Substitutions in a nanobody against a Micrococcaceae helix-turn-helix protein

The target is a helix-turn-helix domain-containing protein from Micrococcaceae.

Target sequence: MNAQPDLTPRTVSVPEAGRILGISQTKSYELAQRGEFPVRVLQIGRMKRVSISQLEAYLNGEEALHEGSAQATA

Starting nanobody, numbered sequentially along the chain: QVQLQESGGGLVQAGGSLRLSCAASGNIFSINFMGWYRQAPGKEREFVAGIFSSGNTNYADSVKGRFTISRDNAKNTVYLQMNSLKPEDTAVYYCAVLALLSESSPELIFYWGQGTQVTVSS

In silico complex, binder last:
């Protein structure tokens, strides 16, 4: 649910999200390509974006180990 | 544009402390995230610590318990208090900010400082 007054979600690129998570640019692209990035990657046109609010929520207490289980889809 | 000015680096003996500061200036509407990264010779730049505008913090495992990040939102300044320094902490430390330049802009932009040298002698 988008709260007013922000009609456009605040987002960053995949490598920018990776920098905040402490992941290298190369690894960030690899994880995003395989659908294994720790935070949801949105496809907006041709761009891959990550919500800054979801990124912060992930760092605040989300289990990083559960994100690692996505590797089973490889 | 956003300009970042780091200070506080230097030479210190193992076990010592340093405090880094980084002030952001320019036409800035808000700063969503401020962080410290470091790069030792021959290594890739690595995350050290970050702080969101909410006050939420995140630390690399190698520095937890020794380093403390804080920010002064009124001054657009981030600090890194580094205690119990080890030779392995020797690196160029870079300040970075994720900033919104105007309220109407949909995108946050990542800006980097020039870096400040921290050398920890044994």

All structures and binding effects described here come from computation, and none is an experimental measurement.

The first variant makes F52L, S54N, N58F and L100M in the nanobody. In CDR2, Phe52 rests against target Ile20, Ile52, Glu56 and Leu59, Ser54 hydrogen-bonds to target Glu56, and Asn58 touches target Leu59. In CDR3, Leu100 lies against target Arg10. Predicted affinity falls sharply, so the starting design remains the current lead. No reliable binding pose emerges. A smaller residue replacing Phe52 may underfill a largely hydrophobic patch, but the substitutions cannot be judged separately.

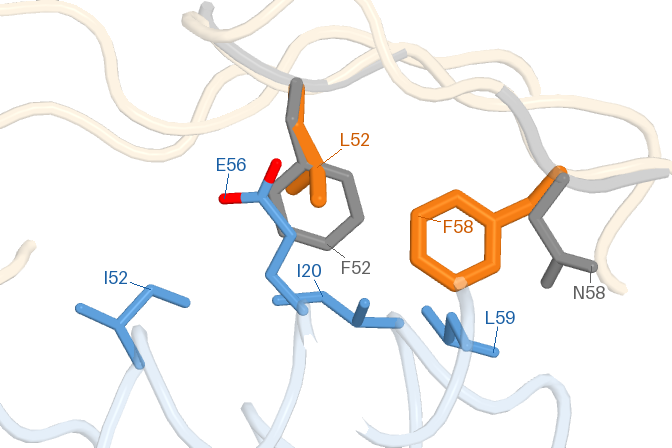
F52L and N58F overlaid on the starting pose near target Ile20, Ile52, Glu56 and Leu59, with old side chains gray, new ones orange and target residues blue. These views use one predicted model apiece and draw its polar contacts as dashes; a bond that most other predictions lack is treated as absent in the text.

S102T adds a methyl group to a CDR3 serine that has no lasting contact with the target. Predicted binding is essentially unchanged, and the substitution is not kept. Threonine makes no lasting contact either, which probably explains the indifference.

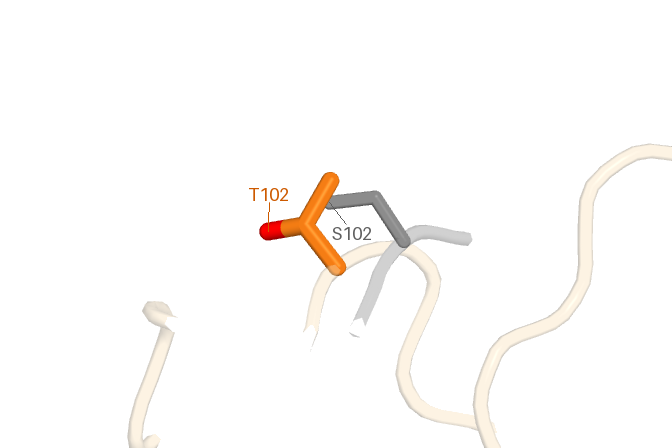
S102T, with no target residue near enough to show.

N32D places a negative charge in CDR1, where Asn32 only grazes target Ile52. This is predicted to boost binding, and the variant becomes the current lead. Asp32 lies against target Arg10 and forms a salt bridge with it. That arginine also gains a hydrogen bond from binder Ser30 and loses one from the backbone of binder Ser105. Since aspartate and asparagine are nearly the same size, charge pairing is the likely source of the gain.

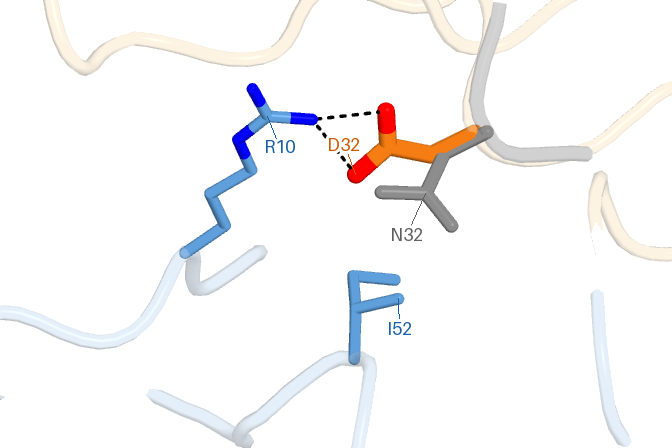
N32D beside target Arg10 and Ile52.

The next variant combines D32N, F52I, S102T and S105D. Asp32 pairs with target Arg10 and Phe52 covers the patch around target Ile20 and Ile52, while neither serine has a steady partner. The result is a large predicted loss. The pose shifts: Asn32 bonds to target Glu56, binder Ser54 and Asn56 lose their bonds to it, and the new isoleucine reaches only target Glu56 and Leu59. Losing both the salt bridge and the aromatic cover plausibly contributes.

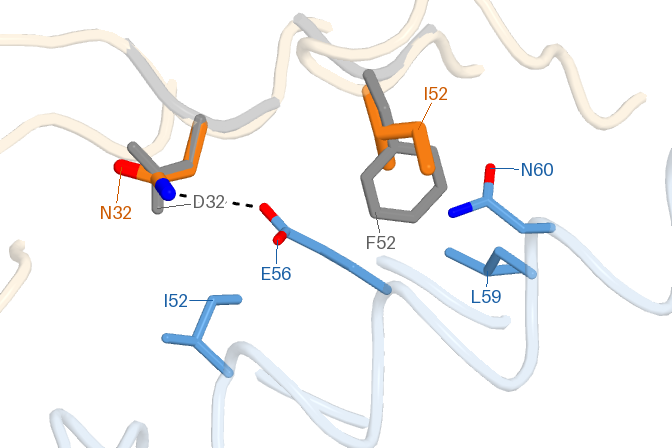
F52I and D32N in the variant's pose, near target Ile52, Glu56, Leu59 and Asn60.

F33V, F52L, S54K and N56D come next. Both phenylalanines contact target Ile20, Ser54 and Asn56 hydrogen-bond to target Glu56, and Asn56 also bonds to target Asn60. This variant is predicted to bind far worse and cannot be placed with confidence. Smaller side chains may leave target Ile20 poorly covered, and the new aspartate could repel target Glu56.

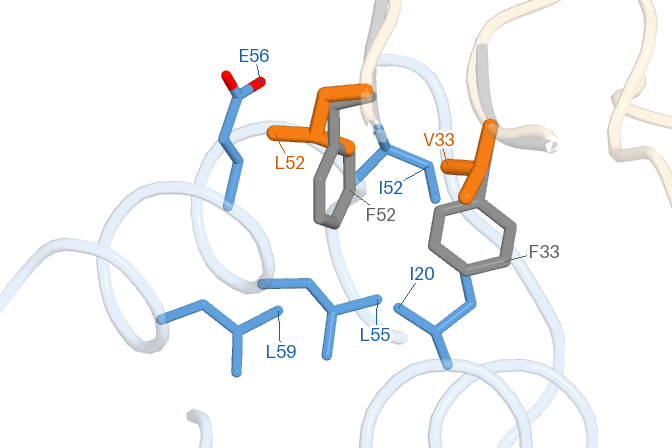
F52L and F33V overlaid on the earlier pose, near target Ile20, Ile52, Glu56 and Leu59.

L100V shortens a CDR3 leucine that, in the current lead, only brushes target Arg10. The predicted effect is neutral, and leucine stays. Valine brushes the same arginine, suggesting that neither hydrophobic side chain contributes much here.

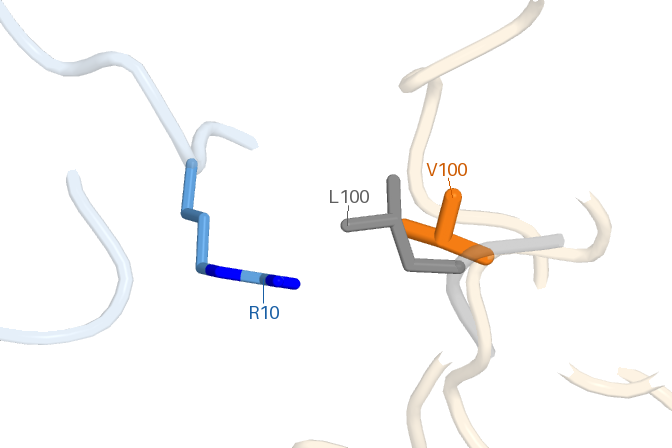
L100V beside target Arg10.

Another variant carries D32F, N58S, L100R and F110P. Asp32 pairs with target Arg10, which Leu100 skims. Asn58 bonds to the backbone of target Ile20 and touches target Leu59, and Phe110 lies across target Glu16, Arg19 and Ile20. The predicted effect is strongly negative, with no dependable pose. The salt bridge is no longer possible, and proline may distort CDR3 as well as removing a broad aromatic contact.

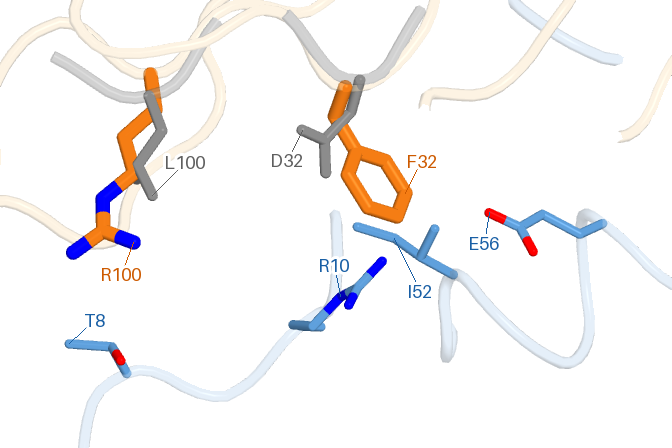
D32F and L100R near target Thr8, Arg10, Ile52 and Glu56.

E103V replaces a CDR3 glutamate that has no persistent target contact in the current lead. It is predicted to diminish binding and is set aside. Valine finds no partner either, although the pose moves. The contacts do not explain this loss.

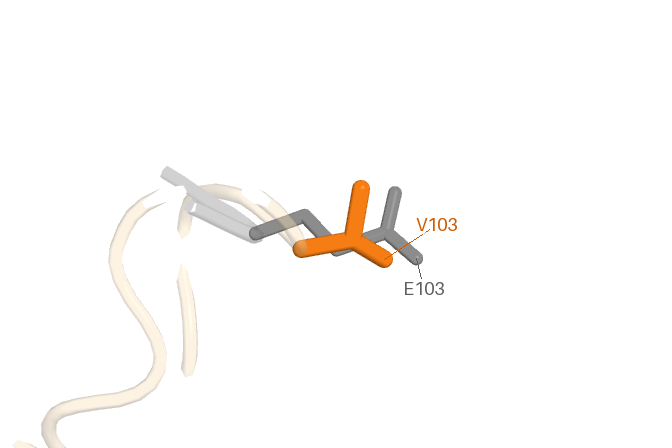
E103V, with no target residue within drawing range.

F29W, S54G, L108P and F110D are tried together. Phe29 grazes target Arg10, Ser54 bonds to target Glu56, Leu108 nestles among target Arg10, Val12 and Ile52, and Phe110 covers target Glu16, Arg19 and Ile20. Predicted affinity falls steeply, and the pose is uncertain. Two hydrophobic CDR3 contacts are altered at once, and Asp110 would probably sit unfavorably near target Glu16.

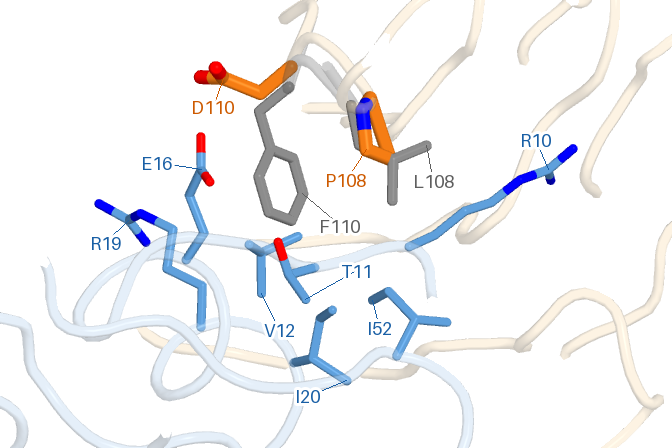
L108P and F110D overlaid on the earlier pose, near target Arg10, Val12, Glu16, Arg19, Ile20 and Ile52.

F52D, L98Y, L108F and F110M all change hydrophobic interface residues. Leu98 and Leu108 share target Val12 and Ile52, while Phe52 and Phe110 both meet target Ile20. A large predicted loss follows, without a trustworthy pose. Aspartate is a poor match for a nonpolar patch, and aromatic rings may be too bulky for the space the leucines fill.

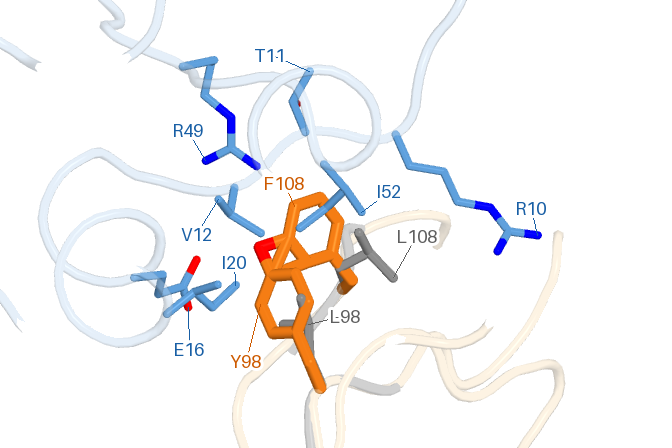
L108F and L98Y overlaid on the earlier pose, near target Arg10, Val12, Ile20 and Ile52.

The next set is F29I, N58G, L98I and L100Y. Phe29 and Leu100 lightly touch target Arg10, Asn58 bonds to the backbone of target Ile20, and Leu98 sits against target Val12 and Ile52. The variant is predicted to bind much worse, and its placement is unresolved. Glycine cannot supply a side-chain hydrogen bond, and isoleucine's different branching may fit poorly, though neither cause is isolated.

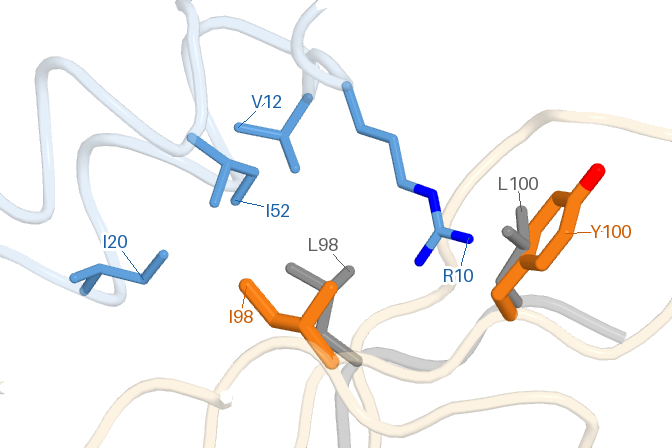
L98I and L100Y near target Arg10, Val12, Ile20 and Ile52.

L100R, E103V, P106S and I109E all lie in CDR3. Leu100 skims target Arg10, and the other three residues have no steady contact. Predicted affinity rises, and all four substitutions join Asp32 in the current lead.

Arg100 forms a salt bridge with target Asp6, despite lying against the like-charged target Arg10. The backbones of Ser106 and Leu108 now hydrogen-bond to the backbone of target Thr11, and Glu107 meets target Arg49. Val103 grazes target Thr8, and Glu109 sits near the like-charged target Glu16. Asp32 keeps its salt bridge but now leans on target Ile52, while Ser30 loses its bond to target Arg10 and Leu108 leaves target Val12. Proline restricts the backbone and lacks an amide hydrogen, so serine may free the loop to pair with the target chain. Still, the gain belongs to the whole set, which includes E103V, a predicted loss on its own.

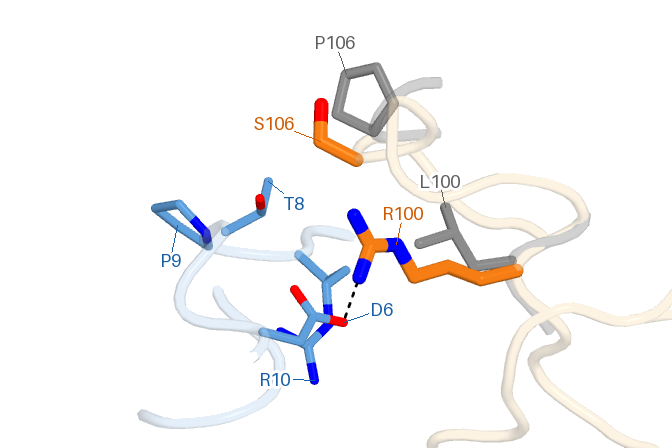
P106S and L100R in the variant's pose, near target Asp6, Thr8, Pro9 and Arg10.

F29S, D32N, L98A and E109R follow. Phe29 brushes target Asp6, Asp32 pairs with target Arg10, Leu98 contacts target Val12 and Ile52, and Glu109 neighbors target Glu16. The predicted effect is negative. Ser29 and Ala98 have no steady contacts, Asn32 keeps only glancing ones, and Arg109 merely grazes target Glu16 without forming a salt bridge. The lost charge pair and leucine contacts are plausible causes.

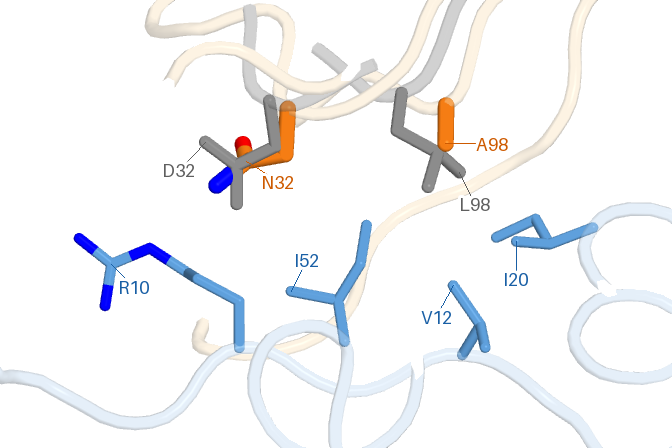
D32N and L98A near target Arg10, Val12, Ile20 and Ile52.

Next come D32W, F33I, S105D and S106V. Asp32 forms its salt bridge with target Arg10, which Ser105 skims. Phe33 rests on target Ile20, and the Ser106 backbone bonds to target Thr11. Together the substitutions are predicted to diminish binding greatly, leaving no credible pose. Tryptophan puts bulk where a charge pair was, and branched valine may hinder the backbone pairing.

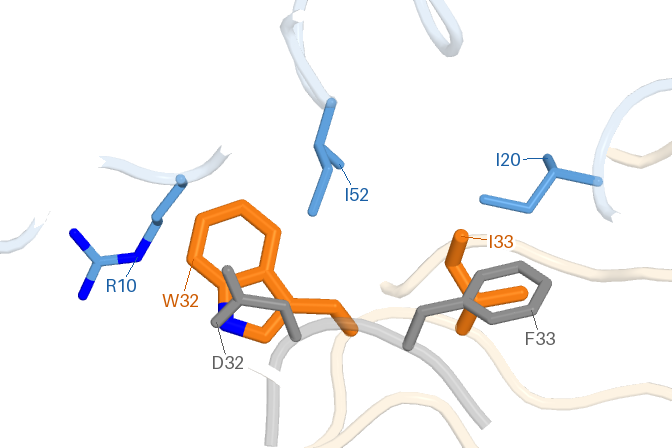
D32W and F33I near target Arg10, Ile20 and Ile52.

Another variant joins F29D, N56E, S106T and L108I. Phe29 grazes target Asp6, and Asn56 bonds to target Glu56. Ser106 and Leu108 pair with the backbone of target Thr11, and Leu108 also contacts target Arg10, Arg49 and Ile52. The predicted loss is large, and no pose is well supported. Each new acidic residue would face a target acid, and branching close to the backbone could strain the CDR3 pairing.

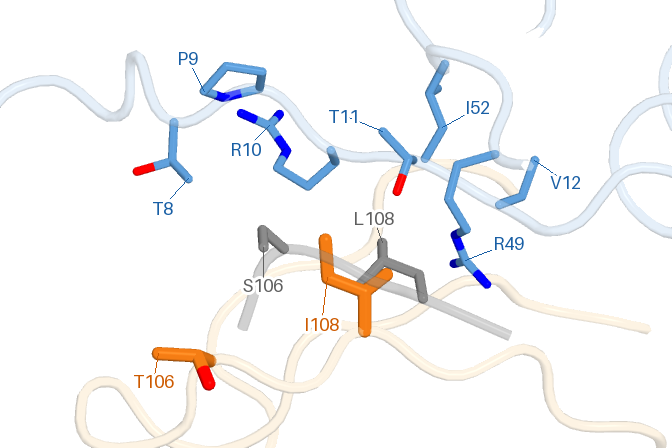
L108I and S106T overlaid on the earlier pose, near target Thr8, Arg10, Thr11, Arg49 and Ile52.

E109N removes the binder's negative charge next to target Glu16. The variant is predicted to bind worse. Asn109 makes only slight contact with that glutamate. Leu108 regains target Val12 but loses its backbone bond to target Arg49, and Asp32 comes away from target Ile52. Small rearrangements may outweigh any relief of repulsion, so a nearby like charge is not automatically worth removing.

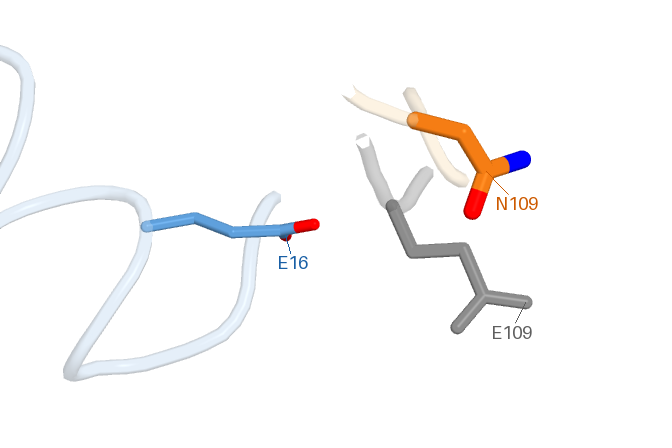
E109N beside target Glu16.

S106N enlarges the serine whose backbone bonds to target Thr11. Predicted affinity falls. Asn106 keeps the backbone-to-backbone bond, touches target Thr8 and hydrogen-bonds to target Asp6. However, Arg100 loses its salt bridge to that aspartate, and Leu108 loses its bond to target Arg49. The asparagine may be displacing a more valuable interaction.

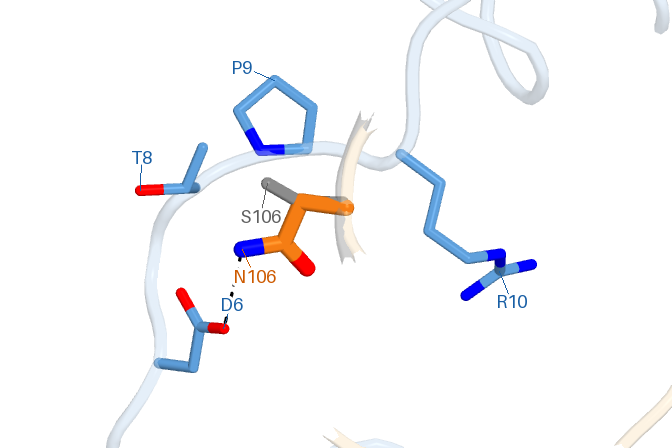
S106N near target Asp6, Thr8, Pro9 and Arg10.

F29H, S54V, N58Q and F110W are made together. Phe29 skims target Asp6, Ser54 bonds to target Glu56, and Asn58 bonds to the backbone of target Ile20. Phe110 covers target Glu16, Arg19 and Ile20, with a backbone bond to the glutamate. The predicted effect is severely negative, and the pose is unreliable. Valine lacks serine's hydroxyl, while glutamine and tryptophan may overfill their sites.

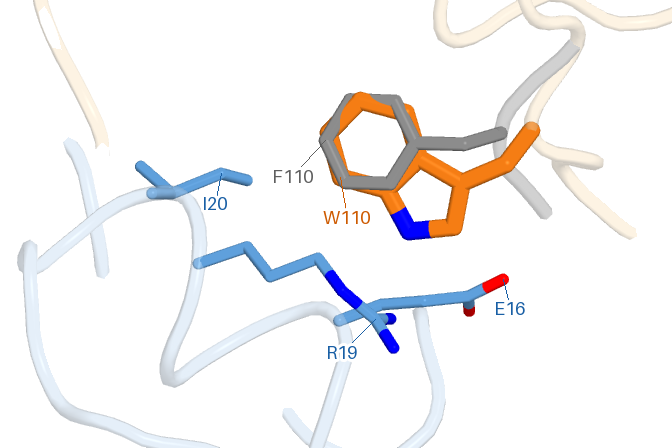
F110W overlaid on the earlier pose, near target Glu16, Arg19 and Ile20.

S106W puts a large aromatic group on the residue whose backbone pairs with target Thr11. This variant is predicted to bind far worse. Trp106 retains those bonds and lies against target Thr8, Thr11 and Ile44. Among other shifts, backbone bonds from Leu108 to target Arg49 and from Phe110 to target Glu16 disappear. As with asparagine, extra bulk seems to gain local contacts while disturbing the rest of the loop.

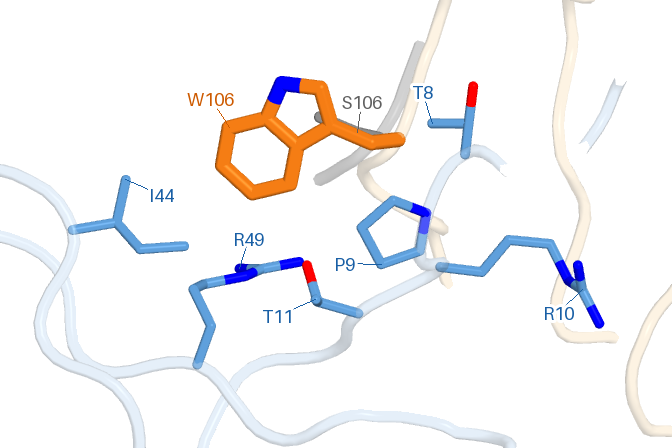
S106W near target Thr8, Arg10, Thr11, Ile44 and Arg49.

The best design overall carries N32D, L100R, E103V, P106S and I109E. It is predicted to bind far better than the starting nanobody, with moderate confidence in its modelled interface.

Final sequence: QVQLQESGGGLVQAGGSLRLSCAASGNIFSIDFMGWYRQAPGKEREFVAGIFSSGNTNYADSVKGRFTISRDNAKNTVYLQMNSLKPEDTAVYYCAVLARLSVSSSELEFYWGQGTQVTVSS

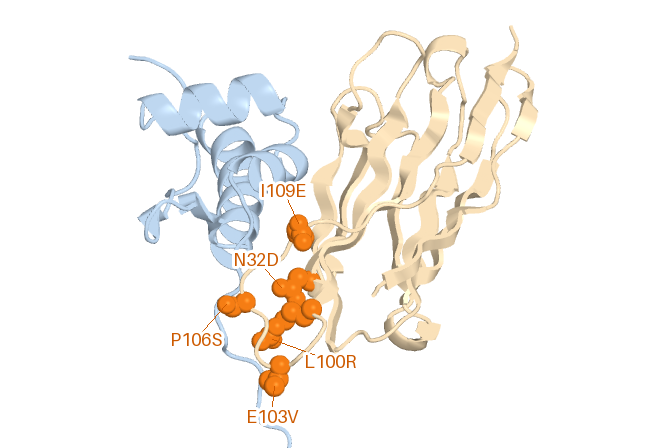
The final complex, with the target pale blue, the binder pale orange and side chains that differ from the start as orange spheres.

The predictions favor a binder that covers the target's hydrophobic patch and meets the surrounding polar groups. Binder Phe33, Phe52 and Phe110 supply aromatic cover around target Ile20, while Leu98 and Leu108 sit against target Ile52. Small, neutral polar residues suit CDR2, where Ser54 and Asn56 bond to target Glu56 and Asn58 to the target backbone. These positions change only in groups, so their individual importance is inferred. Framework Tyr37 and Trp112 contact target Arg19, and Phe47 contacts target Gly22, but none is varied.

The clearest single preference is for aspartate at binder position 32, opposite target Arg10. In CDR3, the predictions favor a small serine at 106, with its backbone paired to target Thr11, and glutamate over asparagine at 109. Arg100, reaching target Asp6, is favored as part of that combination. The predictions argue against larger residues at binder position 106 and against combinations that reshape the hydrophobic contacts or put acids opposite target Glu56. They also caution against adding a contact at the cost of existing salt bridges or backbone hydrogen bonds.